Redesigning a minibinder for a clostridial DUF86 protein

The target, a DUF86 domain-containing protein from Clostridia or possibly one domain of it: MNKEKIYRQLSLLKKYLKELNSLKNTPFDEFEENSIIRAAAERLLQVAIETVQNIGNHIIASRGYRNPKDYADIFRVLEEEKILPHDFSENLQQMAKFRNRLVHIYWDIDIKKVYDIIQNNLEDFERFAQIIIEEMDKEN

The starting binder, 89 residues long: MLTPEEKRKKLLKLLKKVKIANAENLDVRQEEGTITDDSYQYHKDDKEKIEKMIKVAEEGPSSDELEKLLAEAADLFGLSIEELIEILQ

Predicted complex (target, then binder):
Amino acid sequence: MNKEKIYRQLSLLKKYLKELNSLKNTPFDEFEENSIIRAAAERLLQVAIETVQNIGNHIIASRGYRNPKDYADIFRVLEEEKILPHDFSENLQQMAKFRNRLVHIYWDIDIKKVYDIIQNNLEDFERFAQIIIEEMDKEN
Amino acid sequence: MLTPEEKRKKLLKLLKKVKIANAENLDVRQEEGTITDDSYQYHKDDKEKIEKMIKVAEEGPSSDELEKLLAEAADLFGLSIEELIEILQ
């Protein structure tokens, strides 16, 4: 397992989360009307989710776990291996599906959903990072 | 209520739009410097899936093949089949 790569990705995730947290204080009216803020929020969510997916996929490959069928299945594999609790795995699976919307059908994105994720779900990324740090510490 | 042929045509139109969006997203990500080797692979894999789906949709799929294609597209886009059908309307 390349722990150095995982720690670099965790550092990148921390950077994205700092930027996303700075958007929490934006009132919804301003968020809805400002296309620059909306574009930044959508892109930051996309790359944050992808970073979580990349960390998960690296662990799966390095440990020889079951090969995921799709991006959401990365978290299902981590749940099967007892790295993620069931309820948290389900939350991350939904986030992976939302990332697919951001990439493939961005013209149909509900901006209220983006705002709600920023207000209410950034803790999911922080929780994932903490679980991975603990998991990497166990491998020493 | 869309007929199977209406679903096929609308899905094909959507897939072609998604193909363009995938290419544009990659270009923007490269210019921003937010693309990694892993995320580049995601774009490449998605592009291949989209192109295969376009070919199947163009070839006049049976009703069963169309239902499978709709399910595959919904999965790729992060949608339920119901959400996909709503978008196709």

The site is mostly helical. The target presents H104, I105, Y106 and W107 for packing, with positively charged R99 and R101 nearby and Y71, R43 and E50 extending the surface. The binder meets it with four helices and a loop. All structures here are computed, and every verdict on binding is a prediction from a modelled interface, not a measurement. Each variant changes the baseline, the best binder so far, and is compared with it.

1. What does F77M do in the binder's third helix? Prediction: the variant is more likely to bind, by the model. F77 packs against target H104, whereas M77 lies against target I105, and both make a backbone hydrogen bond with target R101. Binder D75 also gains a backbone-mediated hydrogen bond to target N100. Flexible methionine may settle here more easily than a rigid ring. M77 is carried forward.

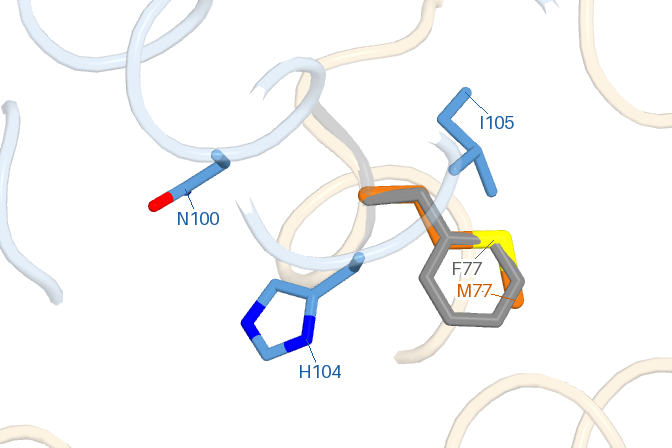
F77M, with the old side chain in gray, the new one in orange, and target N100, H104 and I105 in blue. Each close-up shows one of several predicted models, with close polar atoms joined by dashes; the text follows the consensus of the predictions, so the two can differ.

2. In the second helix, D46E lengthens an acidic side chain by one carbon. Does that matter? Prediction: the model finds binding more likely. Like aspartate, E46 hydrogen-bonds to target Y71 and H104, packs on H104 and forms a salt bridge with target R99. It also packs against Y71. The extra reach probably lets the carboxylate meet its partners while the chain behind it rests on the ring. E46 joins the baseline.

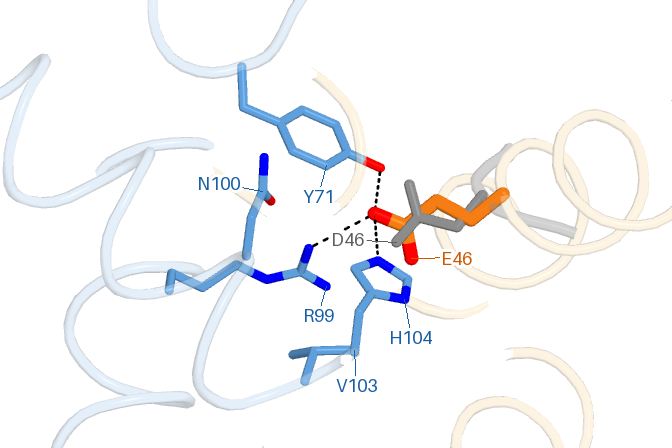
D46E among target Y71, R99, N100, V103 and H104.

3. How does A21Y fare, with a ring replacing a methyl group in the first helix? Prediction: this variant is far less likely to bind. A21 touches target Y106, and Y21 spreads onto target V103 and H104 as well. But hydrogen bonds disappear from binder E24, E46 and L76 to target Y106, Y71 and N100, respectively. The ring seems to win its packing by displacing its neighbours, so A21 stays.

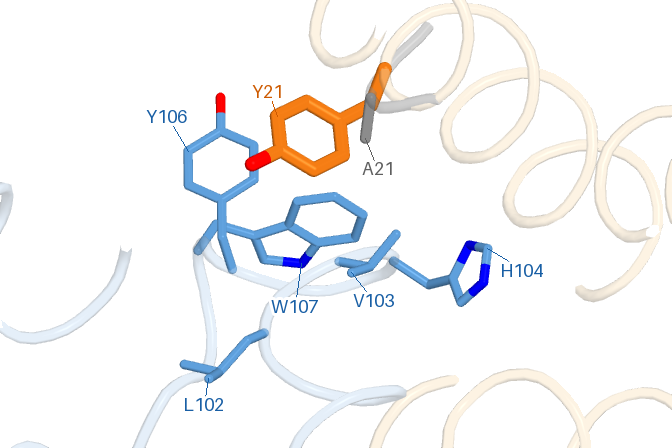
A21Y beside target V103, H104, Y106 and W107.

4. What follows when D75N removes a charge from the third helix? Prediction: binding becomes more likely. D75 sits close to target D70, one negative charge facing another. N75 instead hydrogen-bonds to D70 and packs against it, keeping the backbone-mediated bond to target N100. An amide of nearly the same size plausibly turns repulsion into attraction. The baseline takes N75.

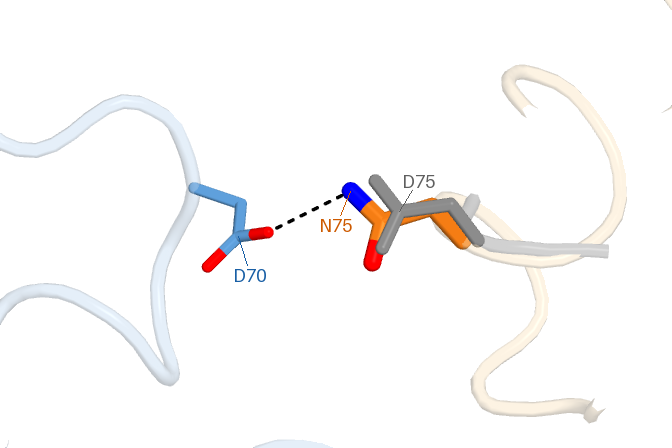
D75N next to target D70.

5. Does L79F, in the loop after the third helix, make a difference? Prediction: the variant is about as likely to bind as the baseline. Leucine and phenylalanine both pack against target R101 and I105, and contacts elsewhere are both gained and lost. Either hydrophobic side chain appears to cover this patch adequately. L79 remains.

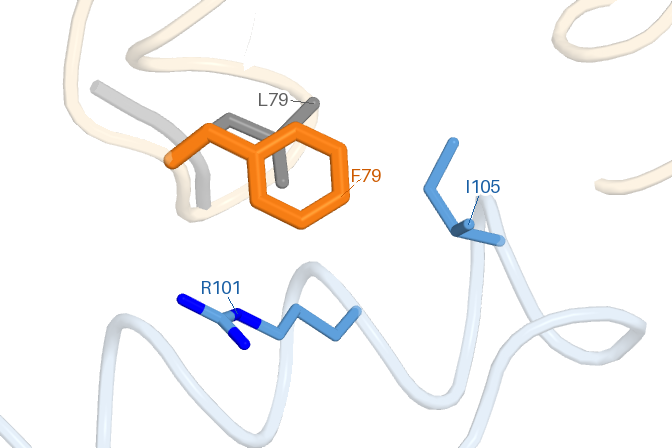
L79F with target R101 and I105.

6. What happens when E46N puts a shorter, neutral amide in the second helix? Prediction: the model makes binding much less likely. N46 still packs on and hydrogen-bonds to target H104, but loses target Y71 and the salt bridge to target R99. Aspartate, of similar length, holds both partners, which suggests that the missing charge matters. E46 is kept.

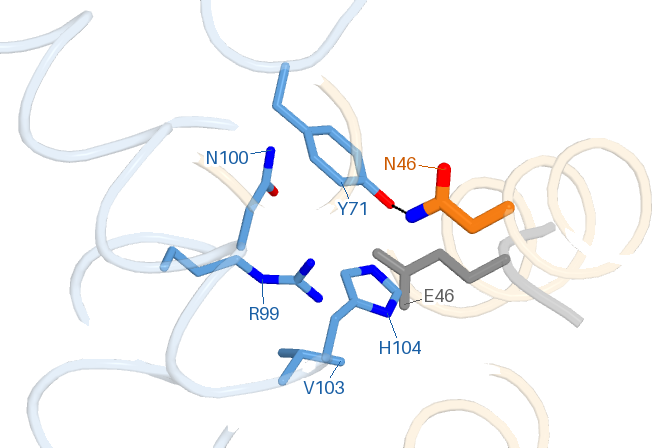
E46N facing target Y71, R99 and H104.

7. R29K exchanges one positive side chain for another in the first helix. How do they compare? Prediction: with lysine, the binder is far less likely to bind. Both form a salt bridge with target E50. Arginine also packs against target R43 despite their like charges, while lysine loses that packing and sits near positive target R99. Binder Y42 loses its contacts with target E50, Q53 and R99 too. Arginine's flat guanidinium group may pack in a way that lysine's tip cannot, and R29 stays.

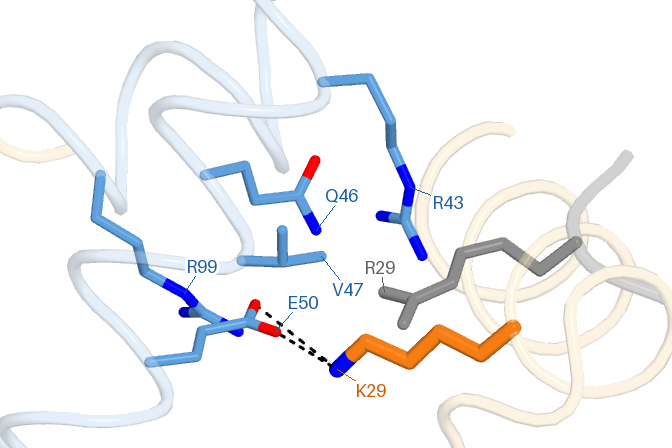
R29K near target R43, Q46, E50 and R99.

8. Where does E46Y, an aromatic ring in place of the acid, leave the design? Prediction: it is much less likely to bind. Y46 packs against target Y71 and H104 and finds a hydrogen bond to target N100. It gives up glutamate's hydrogen bonds to Y71 and H104, along with the salt bridge to target R99. Packing apparently cannot replace that polar network, so the baseline keeps E46.

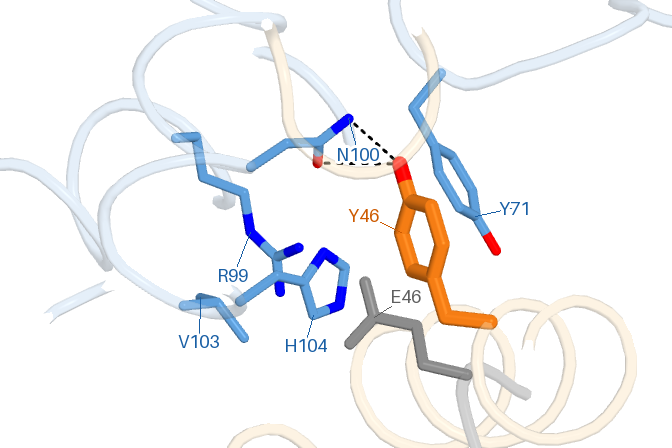
E46Y with target Y71, R99, N100 and H104.

9. What is the effect of A21T, a modest increase in size? Prediction: the variant is less likely to bind, by the model. Threonine touches target Y106 just as alanine does, while binder N25 loses a hydrogen bond to target R43. The contacts give no clear cause. Taken with tyrosine, the result suggests limited room here, and threonine's branching also suits a helix less well. Alanine is retained.

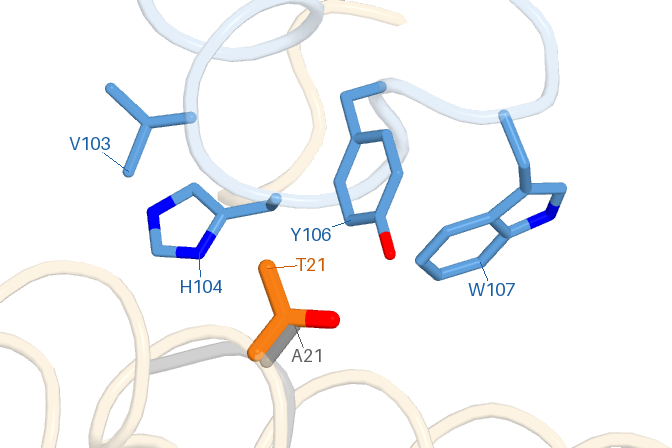
A21T close to target H104, Y106 and W107.

10. How does M77I, a branched hydrophobic residue in the third helix, compare? Prediction: binding is less likely than for the baseline. I77 keeps both the backbone bond to target R101 and the packing on target I105. Farther off, binder R29 stops packing on target R43, though binder N22 gains contact with target H104. Since methionine beats both phenylalanine and isoleucine, its slender, flexible shape may be what fits. M77 stays.

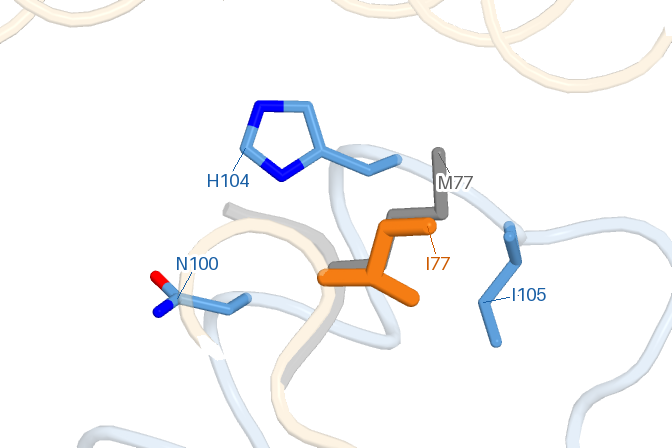
M77I alongside target N100, H104 and I105.

11. V28A trims a side chain in the first helix. What comes of it? Prediction: the model considers this variant more likely to bind. Valine and alanine each only graze target R43, and hydrogen bonds are lost from binder N25 to R43 and from binder Y42 to target Q53. The contacts do not explain the gain, although alanine's preference for helices could contribute. A28 enters the baseline.

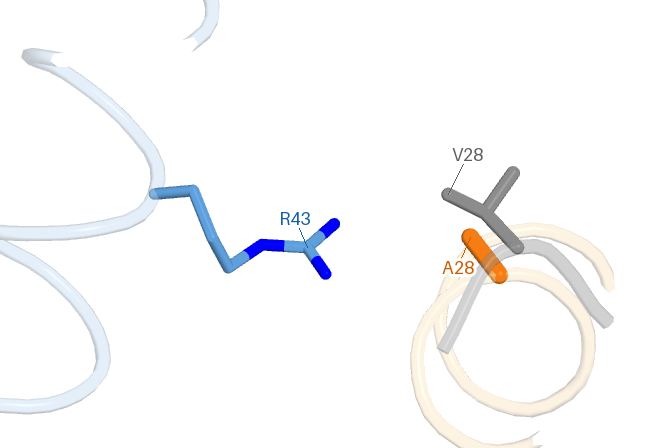
V28A beside target R43.

12. What do two changes in the second helix, D38Q/E46R, do together? Prediction: the variant is far less likely to bind, and the model cannot place it reliably on the target. In the baseline, D38 forms a salt bridge with target K5, and E46 with target R99. Both acids are now gone, and arginine could repel R99, but there are no dependable new contacts to read and neither change is tested alone. Both are discarded.

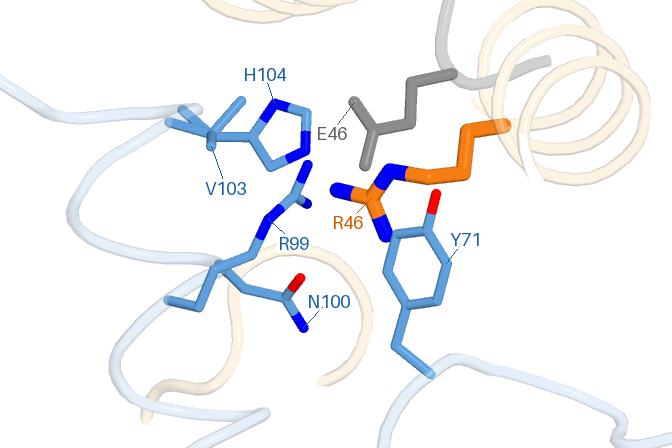
E46R in the region of target Y71, R99 and H104.

13. And S39A/L79Y, which alters the second helix and the loop? Prediction: the likelihood of binding is essentially unchanged. Binder position 39 hardly reaches target E50 with either residue. Y79 keeps leucine's packing on target R101 and I105 and adds a hydrogen bond to target D108, while binder E46 loses its bond to target Y71. These effects may cancel, though the changes cannot be separated. The baseline stands.

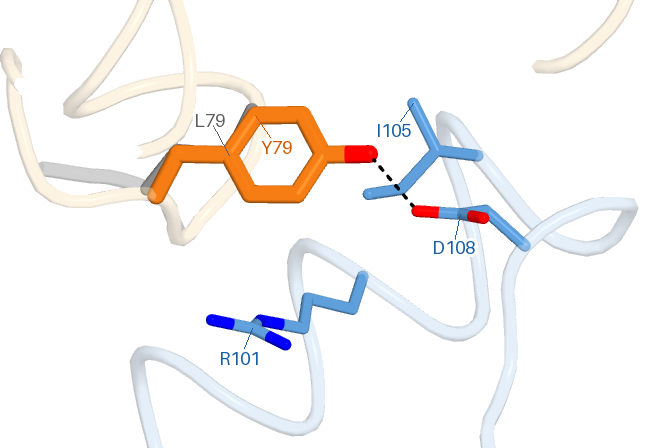
L79Y with target R101, I105 and D108.

14. What does E46T do with its short side chain and hydroxyl group? Prediction: it leaves the binder less likely to bind. T46 merely packs against target H104, without glutamate's hydrogen bonds or its salt bridge to target R99. This again points to a need for the acid, although the contacts do not show why threonine costs less than asparagine or tyrosine. E46 remains.

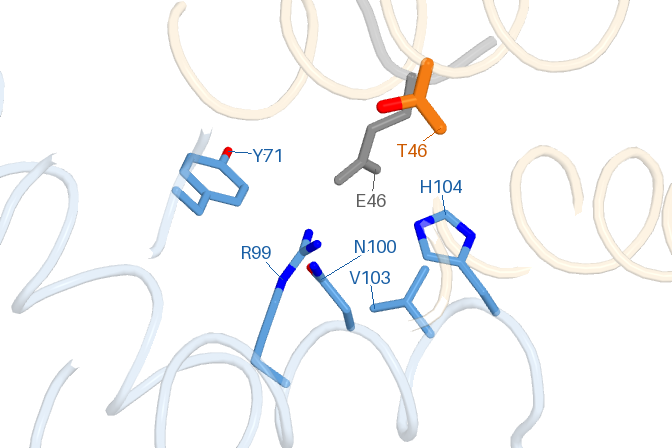
E46T opposite target Y71, R99 and H104.

15. V18S/N22L swaps polar and hydrophobic character at positions one turn apart in the first helix. What results? Prediction: the pair makes binding more likely. V18 packs against target H104, and N22 has no consistent partner. In the variant, S18 hydrogen-bonds to H104 and L22 packs against it, while binder L14 gains contact with target W107. Histidine offers both polar nitrogens and a flat face, and the pair appears to use both. Neither change can be credited alone, and both are carried forward.

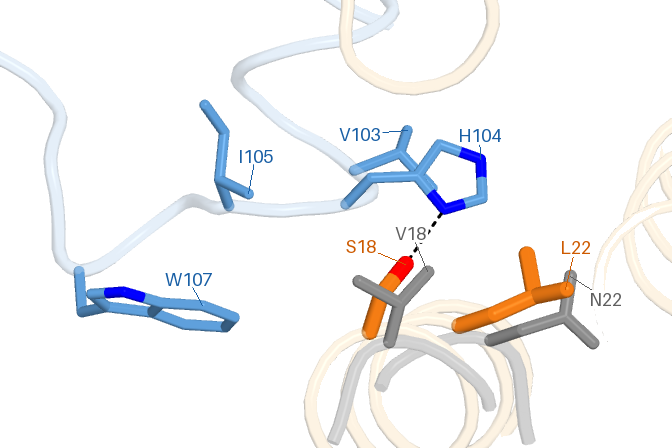
V18S/N22L around target V103, H104, I105 and W107.

16. What does K17S do, shortening a side chain in the first helix and removing its charge? Prediction: the variant is neither clearly more nor less likely to bind. Serine touches target W107 as lysine does, although binder L14 loses its contact with that ring. Lysine's length and charge seem to matter little here. K17 stays.

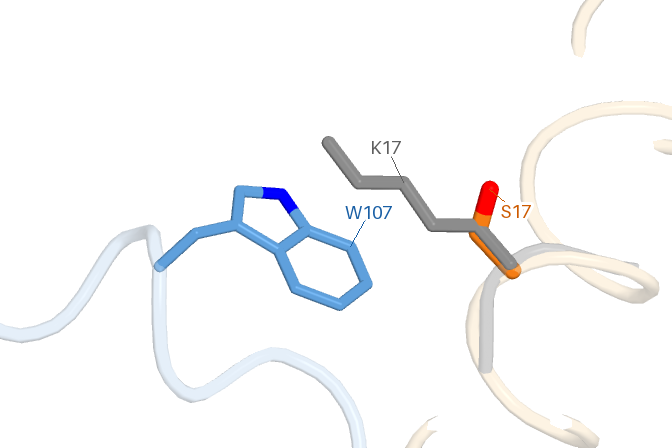
K17S against target W107.

The best design is variant 15, which carries V18S/N22L/V28A/D46E/D75N/F77M. By the model it is far more likely to bind than the starting binder, and its interface is predicted with confidence.

Its sequence: MLTPEEKRKKLLKLLKKSKIALAENLDARQEEGTITDDSYQYHKDEKEKIEKMIKVAEEGPSSDELEKLLAEAANLMGLSIEELIEILQ

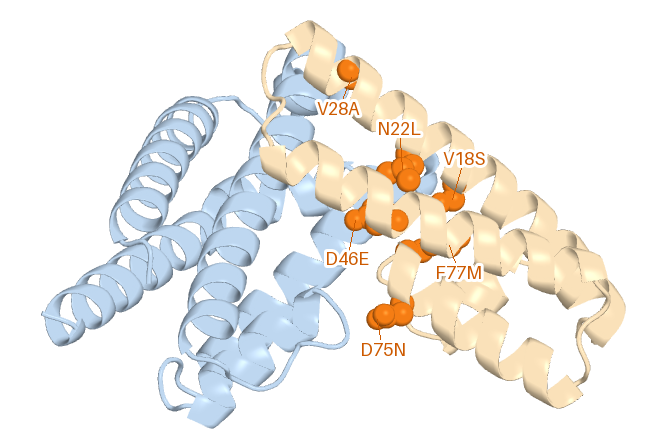
The final complex, with the target in pale blue, the binder in pale orange and the changed side chains as orange spheres.

What, then, does this target want? The predictions favor surrounding target H104 with both hydrogen bonds and packing, supplied by binder S18, L22, E46 and L76. At binder position 46 they favor an acid, preferably glutamate, linking target Y71, R99 and H104. They also favor arginine at 29 between target R43 and E50, neutral asparagine at 75 facing target D70, flexible methionine at 77 against target I105, and alanine at 21 and 28. Binder D38, Y42 and E83 add polar contacts, though none is changed alone. Position 79 tolerates leucine or an aromatic ring, and position 17 tolerates serine.

The same predictions argue against losing the acid at 46, enlarging 21, using lysine at 29 or isoleucine at 77, and placing a negative charge next to target D70. They favor added packing when the surrounding hydrogen bonds and salt bridges survive it.